# Editing a nanobody against a GIY-YIG domain-containing protein

Target, a GIY-YIG domain-containing protein from the PVC group: MYFVYILYCPETGLSYVGHTSHLILRYYEHRDGMSRWTRRMRSPFLVYWEHFESRSEAMRREKYFKHGCGFRVRGEIIQRFTVEWM

Starting nanobody, numbered sequentially along the chain: QVQLQESGGGLVQAGESLRLSCAASGGPFIIGIMGWFRQAPGKEREFVASIDVETGSTYAMDFVKGRFTISRDNSKNTLYLQMNSLKPEDTAVYYCAALARPRGSSVRVAYLYWGQGTQVTVSS

All structures and binding effects here are computed predictions, not experimental measurements.

## Variant 1

Problem: Is predicted binding worse or better with I33V in CDR1 and S50Y in CDR2?

Solution: Far worse, so the starting nanobody remains the working design. Its Ile33 packs against the target's Phe3, Leu23 and Ile24, while its Ser50 grazes Ile24. The variant has no reliable pose. Valine may leave a gap or tyrosine may crowd the surface, but their effects cannot be separated.

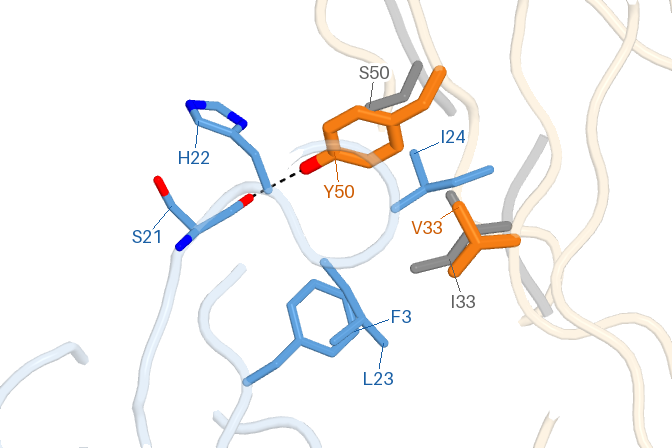
I33V and S50Y near target Phe3, Leu23 and Ile24, with old side chains gray, new ones orange and target residues blue. In every panel, a dashed line is a polar contact in that particular model; the text goes by what most predictions agree on, which may be fewer bonds.

## Variant 2

Problem: With S57N in CDR2 and S106T in CDR3, is the variant expected to bind less well than the working design?

Solution: No, it is expected to bind better, and both edits carry forward. Asn57 only brushes the target's Met1, as serine did. Thr106 keeps a hydroxyl and a hydrogen bond to the target's Glu84, though serine's additional backbone bond is absent in this model. These contacts do not explain the gain.

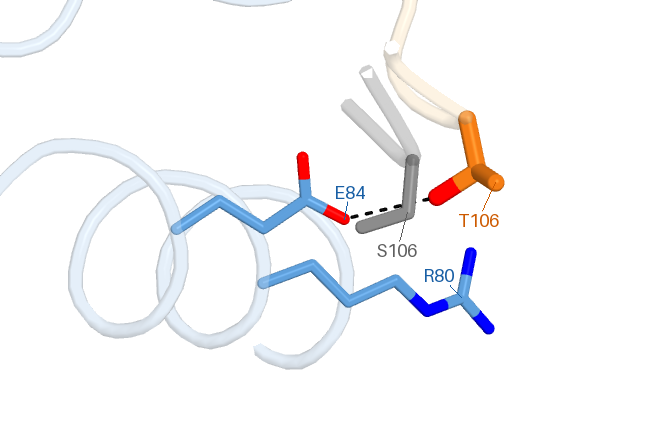
S106T beside target Arg80 and Glu84.

## Variant 3

Problem: Are Y59L in CDR2 and A97Y in CDR3 together positive, negative or null for predicted affinity?

Solution: Strongly negative, most likely, and neither is kept. The binder's Tyr59 rests against the target's His22, and its Ala97 lightly touches Ile24. No trustworthy pose emerges for the variant. Leucine removes a flat ring suited to packing on histidine, while tyrosine adds bulk where room may be scarce. Either could be responsible.

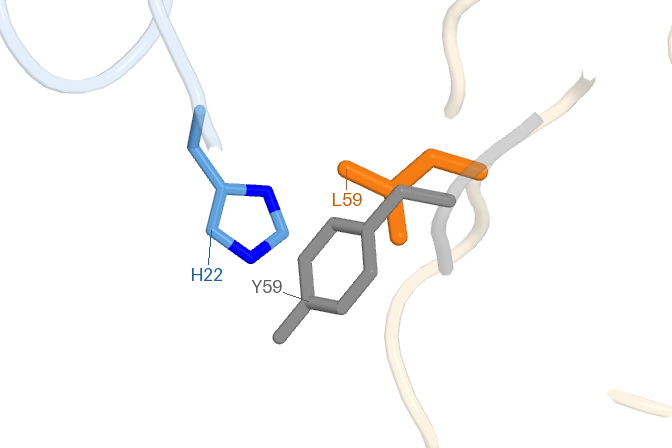
Y59L beside target His22.

## Variant 4

Problem: Are P28T in CDR1 and Y111F in CDR3 likely to hurt the predicted interaction?

Solution: No, they should help, and both join the working design. Binder position 28 has no lasting target contact before or after. Tyr111 packs on the target's Phe45, whereas Phe111 packs on both Phe45 and Trp85. The binder's Ser105 also gains a hydrogen bond to Trp85, and its Val107 picks up packing on Phe81. A ring without a hydroxyl plausibly suits this aromatic patch, though P28T may contribute too.

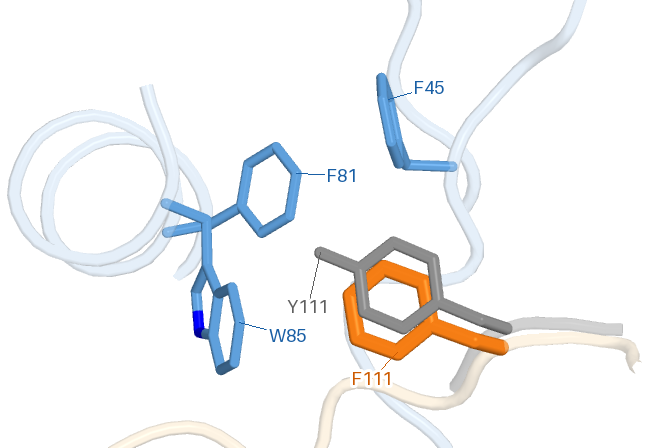
Y111F with target Phe45, Phe81 and Trp85.

## Variant 5

Problem: Would S105A and F111L, both in CDR3, be expected to mature affinity?

Solution: No, they erode predicted affinity and are dropped. Ser105 hydrogen-bonds to the target's Glu84 and Trp85, but alanine lacks the hydroxyl and makes no stable contact. Leu111 only skims the target's Phe45 and Trp85, where phenylalanine packs. The binder's Leu99, Thr106 and Val107 each lose a contact too, suggesting that the pair loosens the loop more widely.

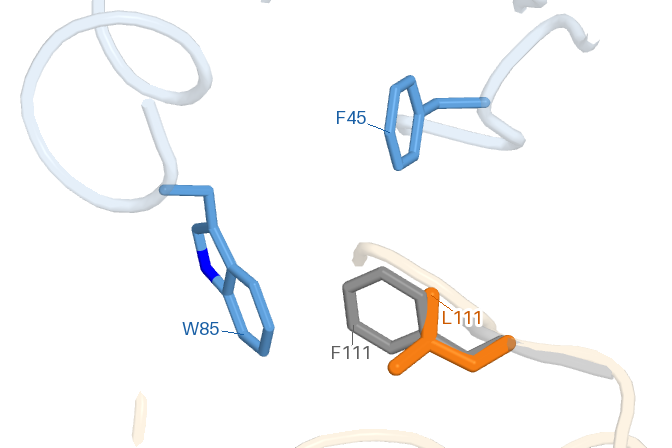
F111L beside target Phe45 and Trp85.

## Variant 6

Problem: Does predicted binding go up, go down or stay flat after A97F in CDR3?

Solution: Far down, so Ala97 stays. Alanine hardly reaches the target's Ile24. Phenylalanine packs against it, but the binder's Leu99 loses its own hold on that residue. The ring probably displaces useful packing, which shows how a new hydrophobic contact can cost more than it brings. Similar crowding could account for variant 3, with tyrosine here.

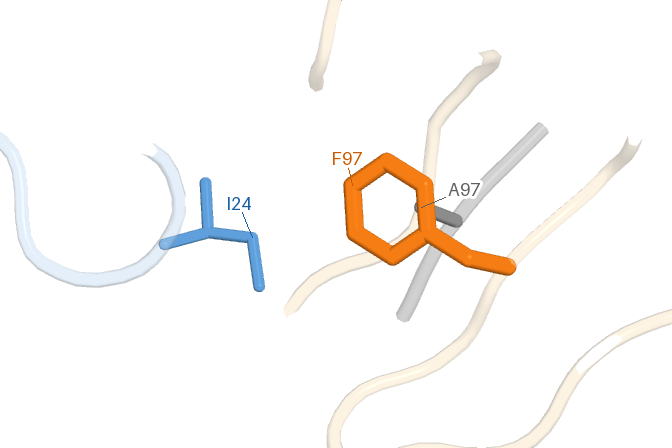
A97F beside target Ile24.

## Variant 7

Problem: Is modelled binding worse or better with L99R and A110G in CDR3?

Solution: Much worse, and the working design stands. Leu99 nestles against the target's Leu23, Ile24, Tyr27 and Leu46. The binder's Ala110 packs on Leu46 and forms a backbone-to-backbone hydrogen bond with it. The variant cannot be placed with confidence. Arginine would bring charge into a hydrophobic patch, while glycine removes a methyl group and adds flexibility.

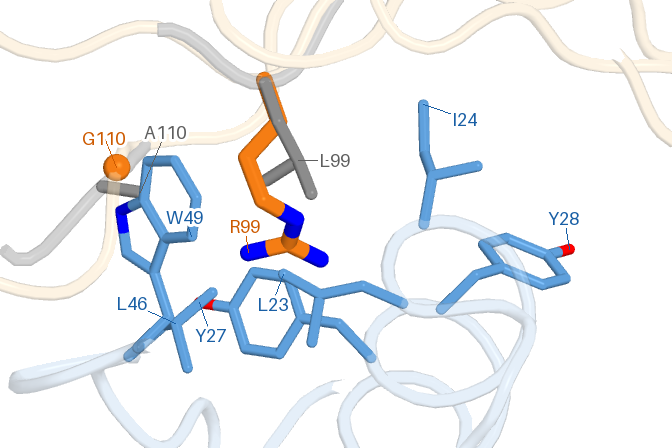
L99R and A110G, laid onto the earlier design's pose, with target Leu23, Ile24, Tyr27 and Leu46.

## Variant 8

Problem: Is a variant with T106I and L112S in CDR3 predicted to bind less well than the working design?

Solution: Yes, far less well, and it is set aside. In the working design, Thr106 bonds to the target's Glu84 through side chain and backbone, and Leu112 packs on the target's Ile24 and Tyr27. With no dependable pose, we can only infer the cause. Isoleucine has no hydroxyl to offer, and small, polar serine seems a poor substitute for leucine's packing.

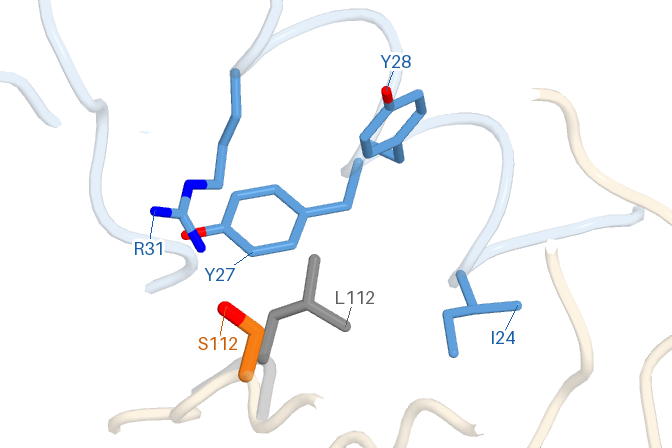
L112S, laid onto the earlier design's pose, near target Ile24, Tyr27, Tyr28 and Arg31.

## Variant 9

Problem: How would you rate A110G alone, in CDR3, for predicted affinity: positive, negative or null?

Solution: Null, most likely, and it is not adopted. Glycine loses alanine's packing on the target's Leu46 but keeps the backbone hydrogen bond, which needs no side chain. The binder's Phe111 loses its packing on Phe45, while its Ile33 and Val109 gain contacts with the target's Trp49. This even trade points to L99R as the main problem in variant 7.

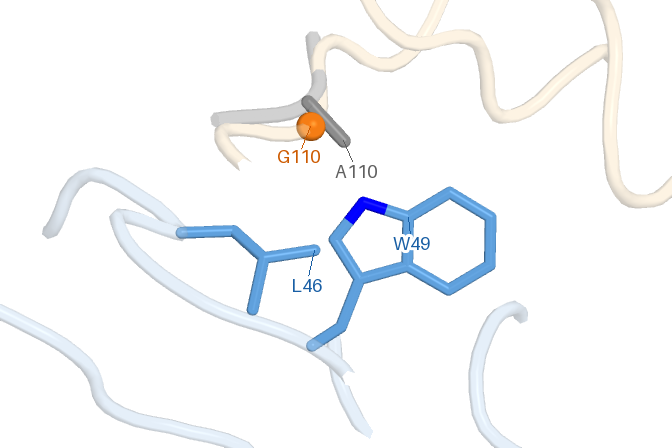
A110G with target Leu46 and Trp49.

## Variant 10

Problem: Would you expect G35T in CDR1 to hurt the interaction with the target?

Solution: Yes, it is predicted to hurt badly, so Gly35 remains. Glycine just brushes the target's Ile24, whereas threonine packs on it, and the contacts alone do not explain the drop. As at binder position 97, space near Ile24 may be tight, with little room for a branched, partly polar side chain.

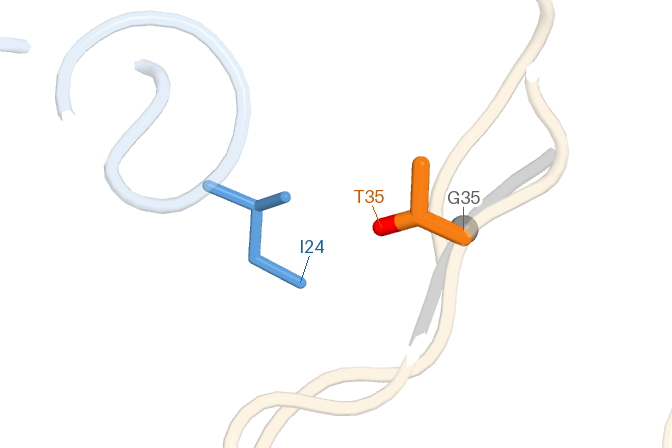
G35T beside target Ile24.

## Variant 11

Problem: Would T106N and F111V in CDR3 count as affinity-maturing edits in the predictions?

Solution: No, computed affinity falls, and both are discarded. Asn106 makes only glancing contact with the target's Glu84, where threonine forms hydrogen bonds. Val111 still packs on the target's Trp85 but no longer on Phe45, perhaps because it is too short to span both. The binder's Ser105 also loses its bond to Trp85. Either edit may contribute.

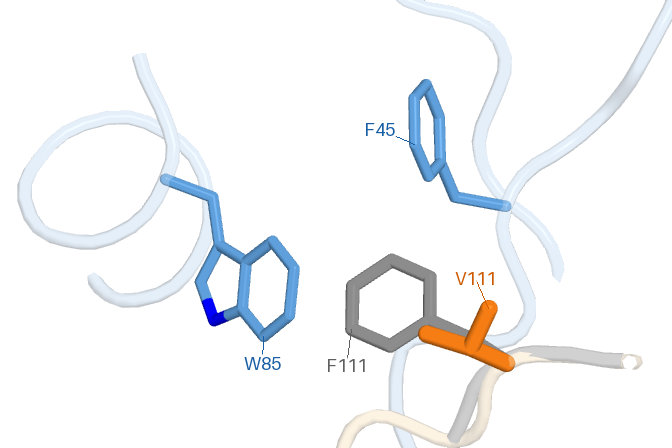
F111V beside target Phe45 and Trp85.

## Variant 12

Problem: Up, down or flat: what is predicted for binding after T55Y in CDR2 and T106R in CDR3?

Solution: About flat, so the working design is unchanged. Thr55 scarcely meets the target's Met1, while Tyr55 packs on Met1 and His51 and hydrogen-bonds to His51. Arg106 gives up threonine's bonds to Glu84 and brings its positive charge near the target's Arg80. The binder's Ser105 loses its Trp85 bond as well. A gain in one loop may offset a loss in the other.

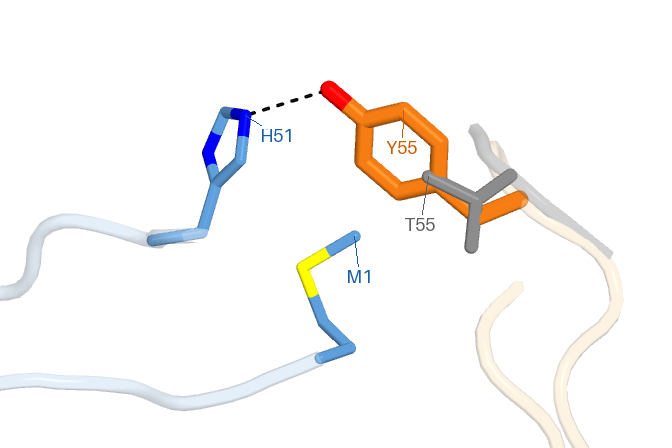
T55Y beside target Met1 and His51.

## Variant 13

Problem: Does I33Y in CDR1 make predicted binding worse or better?

Solution: Neither; it is about the same, and Ile33 is retained. Tyrosine keeps isoleucine's packing on the target's Phe3 and Ile24 but not on Leu23, and the binder's Leu99 and Ala110 stop packing on Leu46. This position apparently has room for a ring, without profiting from it.

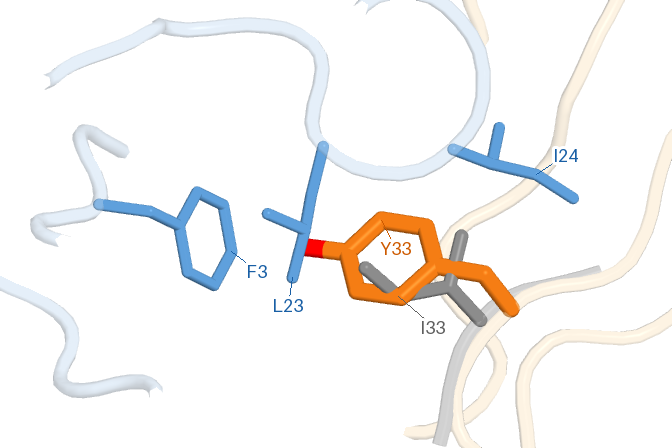
I33Y with target Phe3, Leu23 and Ile24.

## Variant 14

Problem: With A97F and F111I in CDR3, is modelled binding weaker than for the working design?

Solution: Yes, much weaker, and neither edit is kept. Ala97's light touch on the target's Ile24 and Phe111's packing on Phe45 and Trp85 give way to an uncertain pose. A97F is already very costly alone in variant 6, so this result says little about isoleucine at binder position 111.

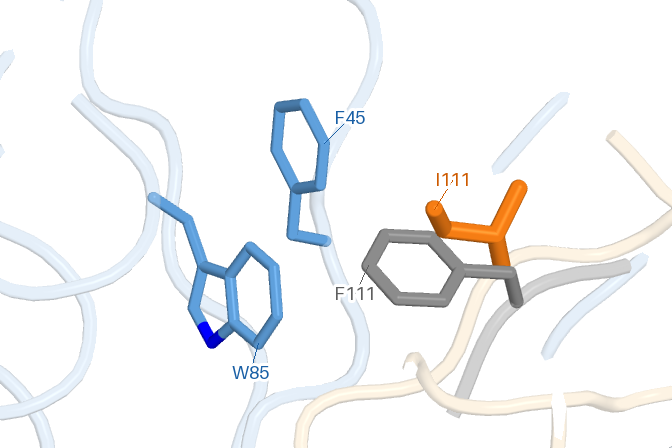
F111I beside target Phe45 and Trp85.

## Variant 15

Problem: Is G104R in CDR3 positive, negative or null for computed affinity?

Solution: Positive, most likely, and it enters the working design. Like glycine, Arg104 only grazes the target's Glu84, with no salt bridge evident, but the binder's Thr106 gains packing on that glutamate. Replacing glycine may steady the loop, or the positive charge may attract Glu84 from a distance. The contacts do not settle which.

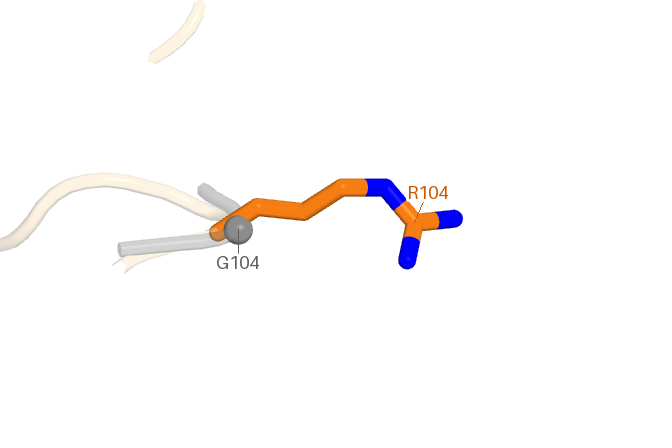
Close-up of G104R, with no target residue near enough to be drawn.

## Variant 16

Problem: Are L99T and S105T in CDR3 likely to harm the modelled interaction?

Solution: Yes, severely, and both are dropped. Leu99 packs on the target's Leu23, Ile24, Tyr27 and Leu46, but the shorter, more polar threonine holds only Ile24. Thr105 keeps serine's hydrogen bond to the target's Glu84 and loses the one to Trp85. The binder's Thr106 and Val107 lose packing, and its Arg108 loses a backbone bond to Trp49. An underfilled hydrophobic patch is a plausible cause, though S105T may share the blame.

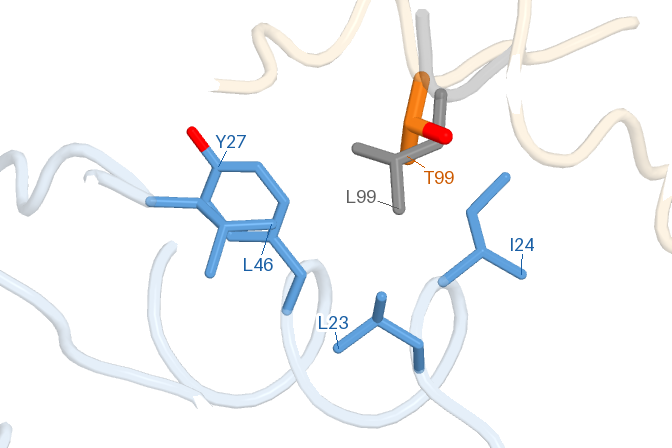
L99T with target Leu23, Ile24, Tyr27 and Leu46.

## What the target wants from a binder

The best design overall is variant 15, which carries P28T, S57N, G104R, S106T and Y111F and is predicted to bind far better than the start.

Final sequence: QVQLQESGGGLVQAGESLRLSCAASGGTFIIGIMGWFRQAPGKEREFVASIDVETGNTYAMDFVKGRFTISRDNSKNTLYLQMNSLKPEDTAVYYCAALARPRRSTVRVAFLYWGQGTQVTVSS

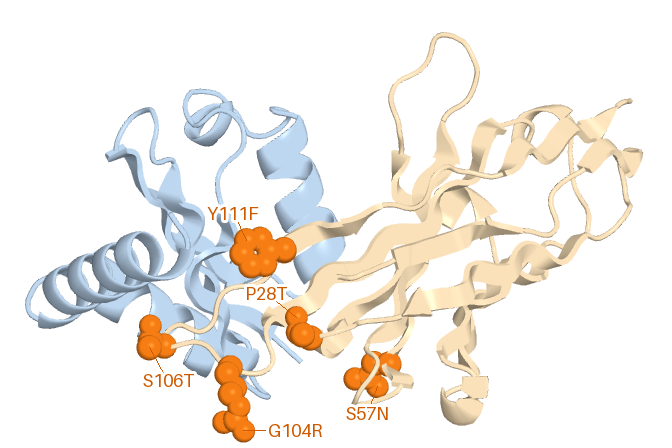
The whole final complex, with the target pale blue, the binder pale orange and side chains that differ from the start as orange spheres.

The predictions favor hydrophobic side chains over the target's helix from Leu23 to Tyr28, supplied by the binder's Leu99, Leu112 and Ile33 (or tyrosine at 33), with framework Phe37, Phe47 and Trp114 alongside. They favor phenylalanine at binder position 111, spanning the target's Phe45 and Trp85. The binder's Arg108 and Ala110 make backbone bonds to the target's strand at Trp49 and Leu46, while its Val107 and Val109 pack on Phe81. Near the target's Glu84, the favored binder arrangement is Arg104 followed by the small hydroxyl-bearing Ser105 and Thr106.

The predictions argue against enlarging the binder's Gly35 or Ala97 beside the target's Ile24. Charged or polar replacements for the binder's Leu99 and Leu112, and aliphatic ones for Phe111, also look best avoided, although that evidence comes from paired edits.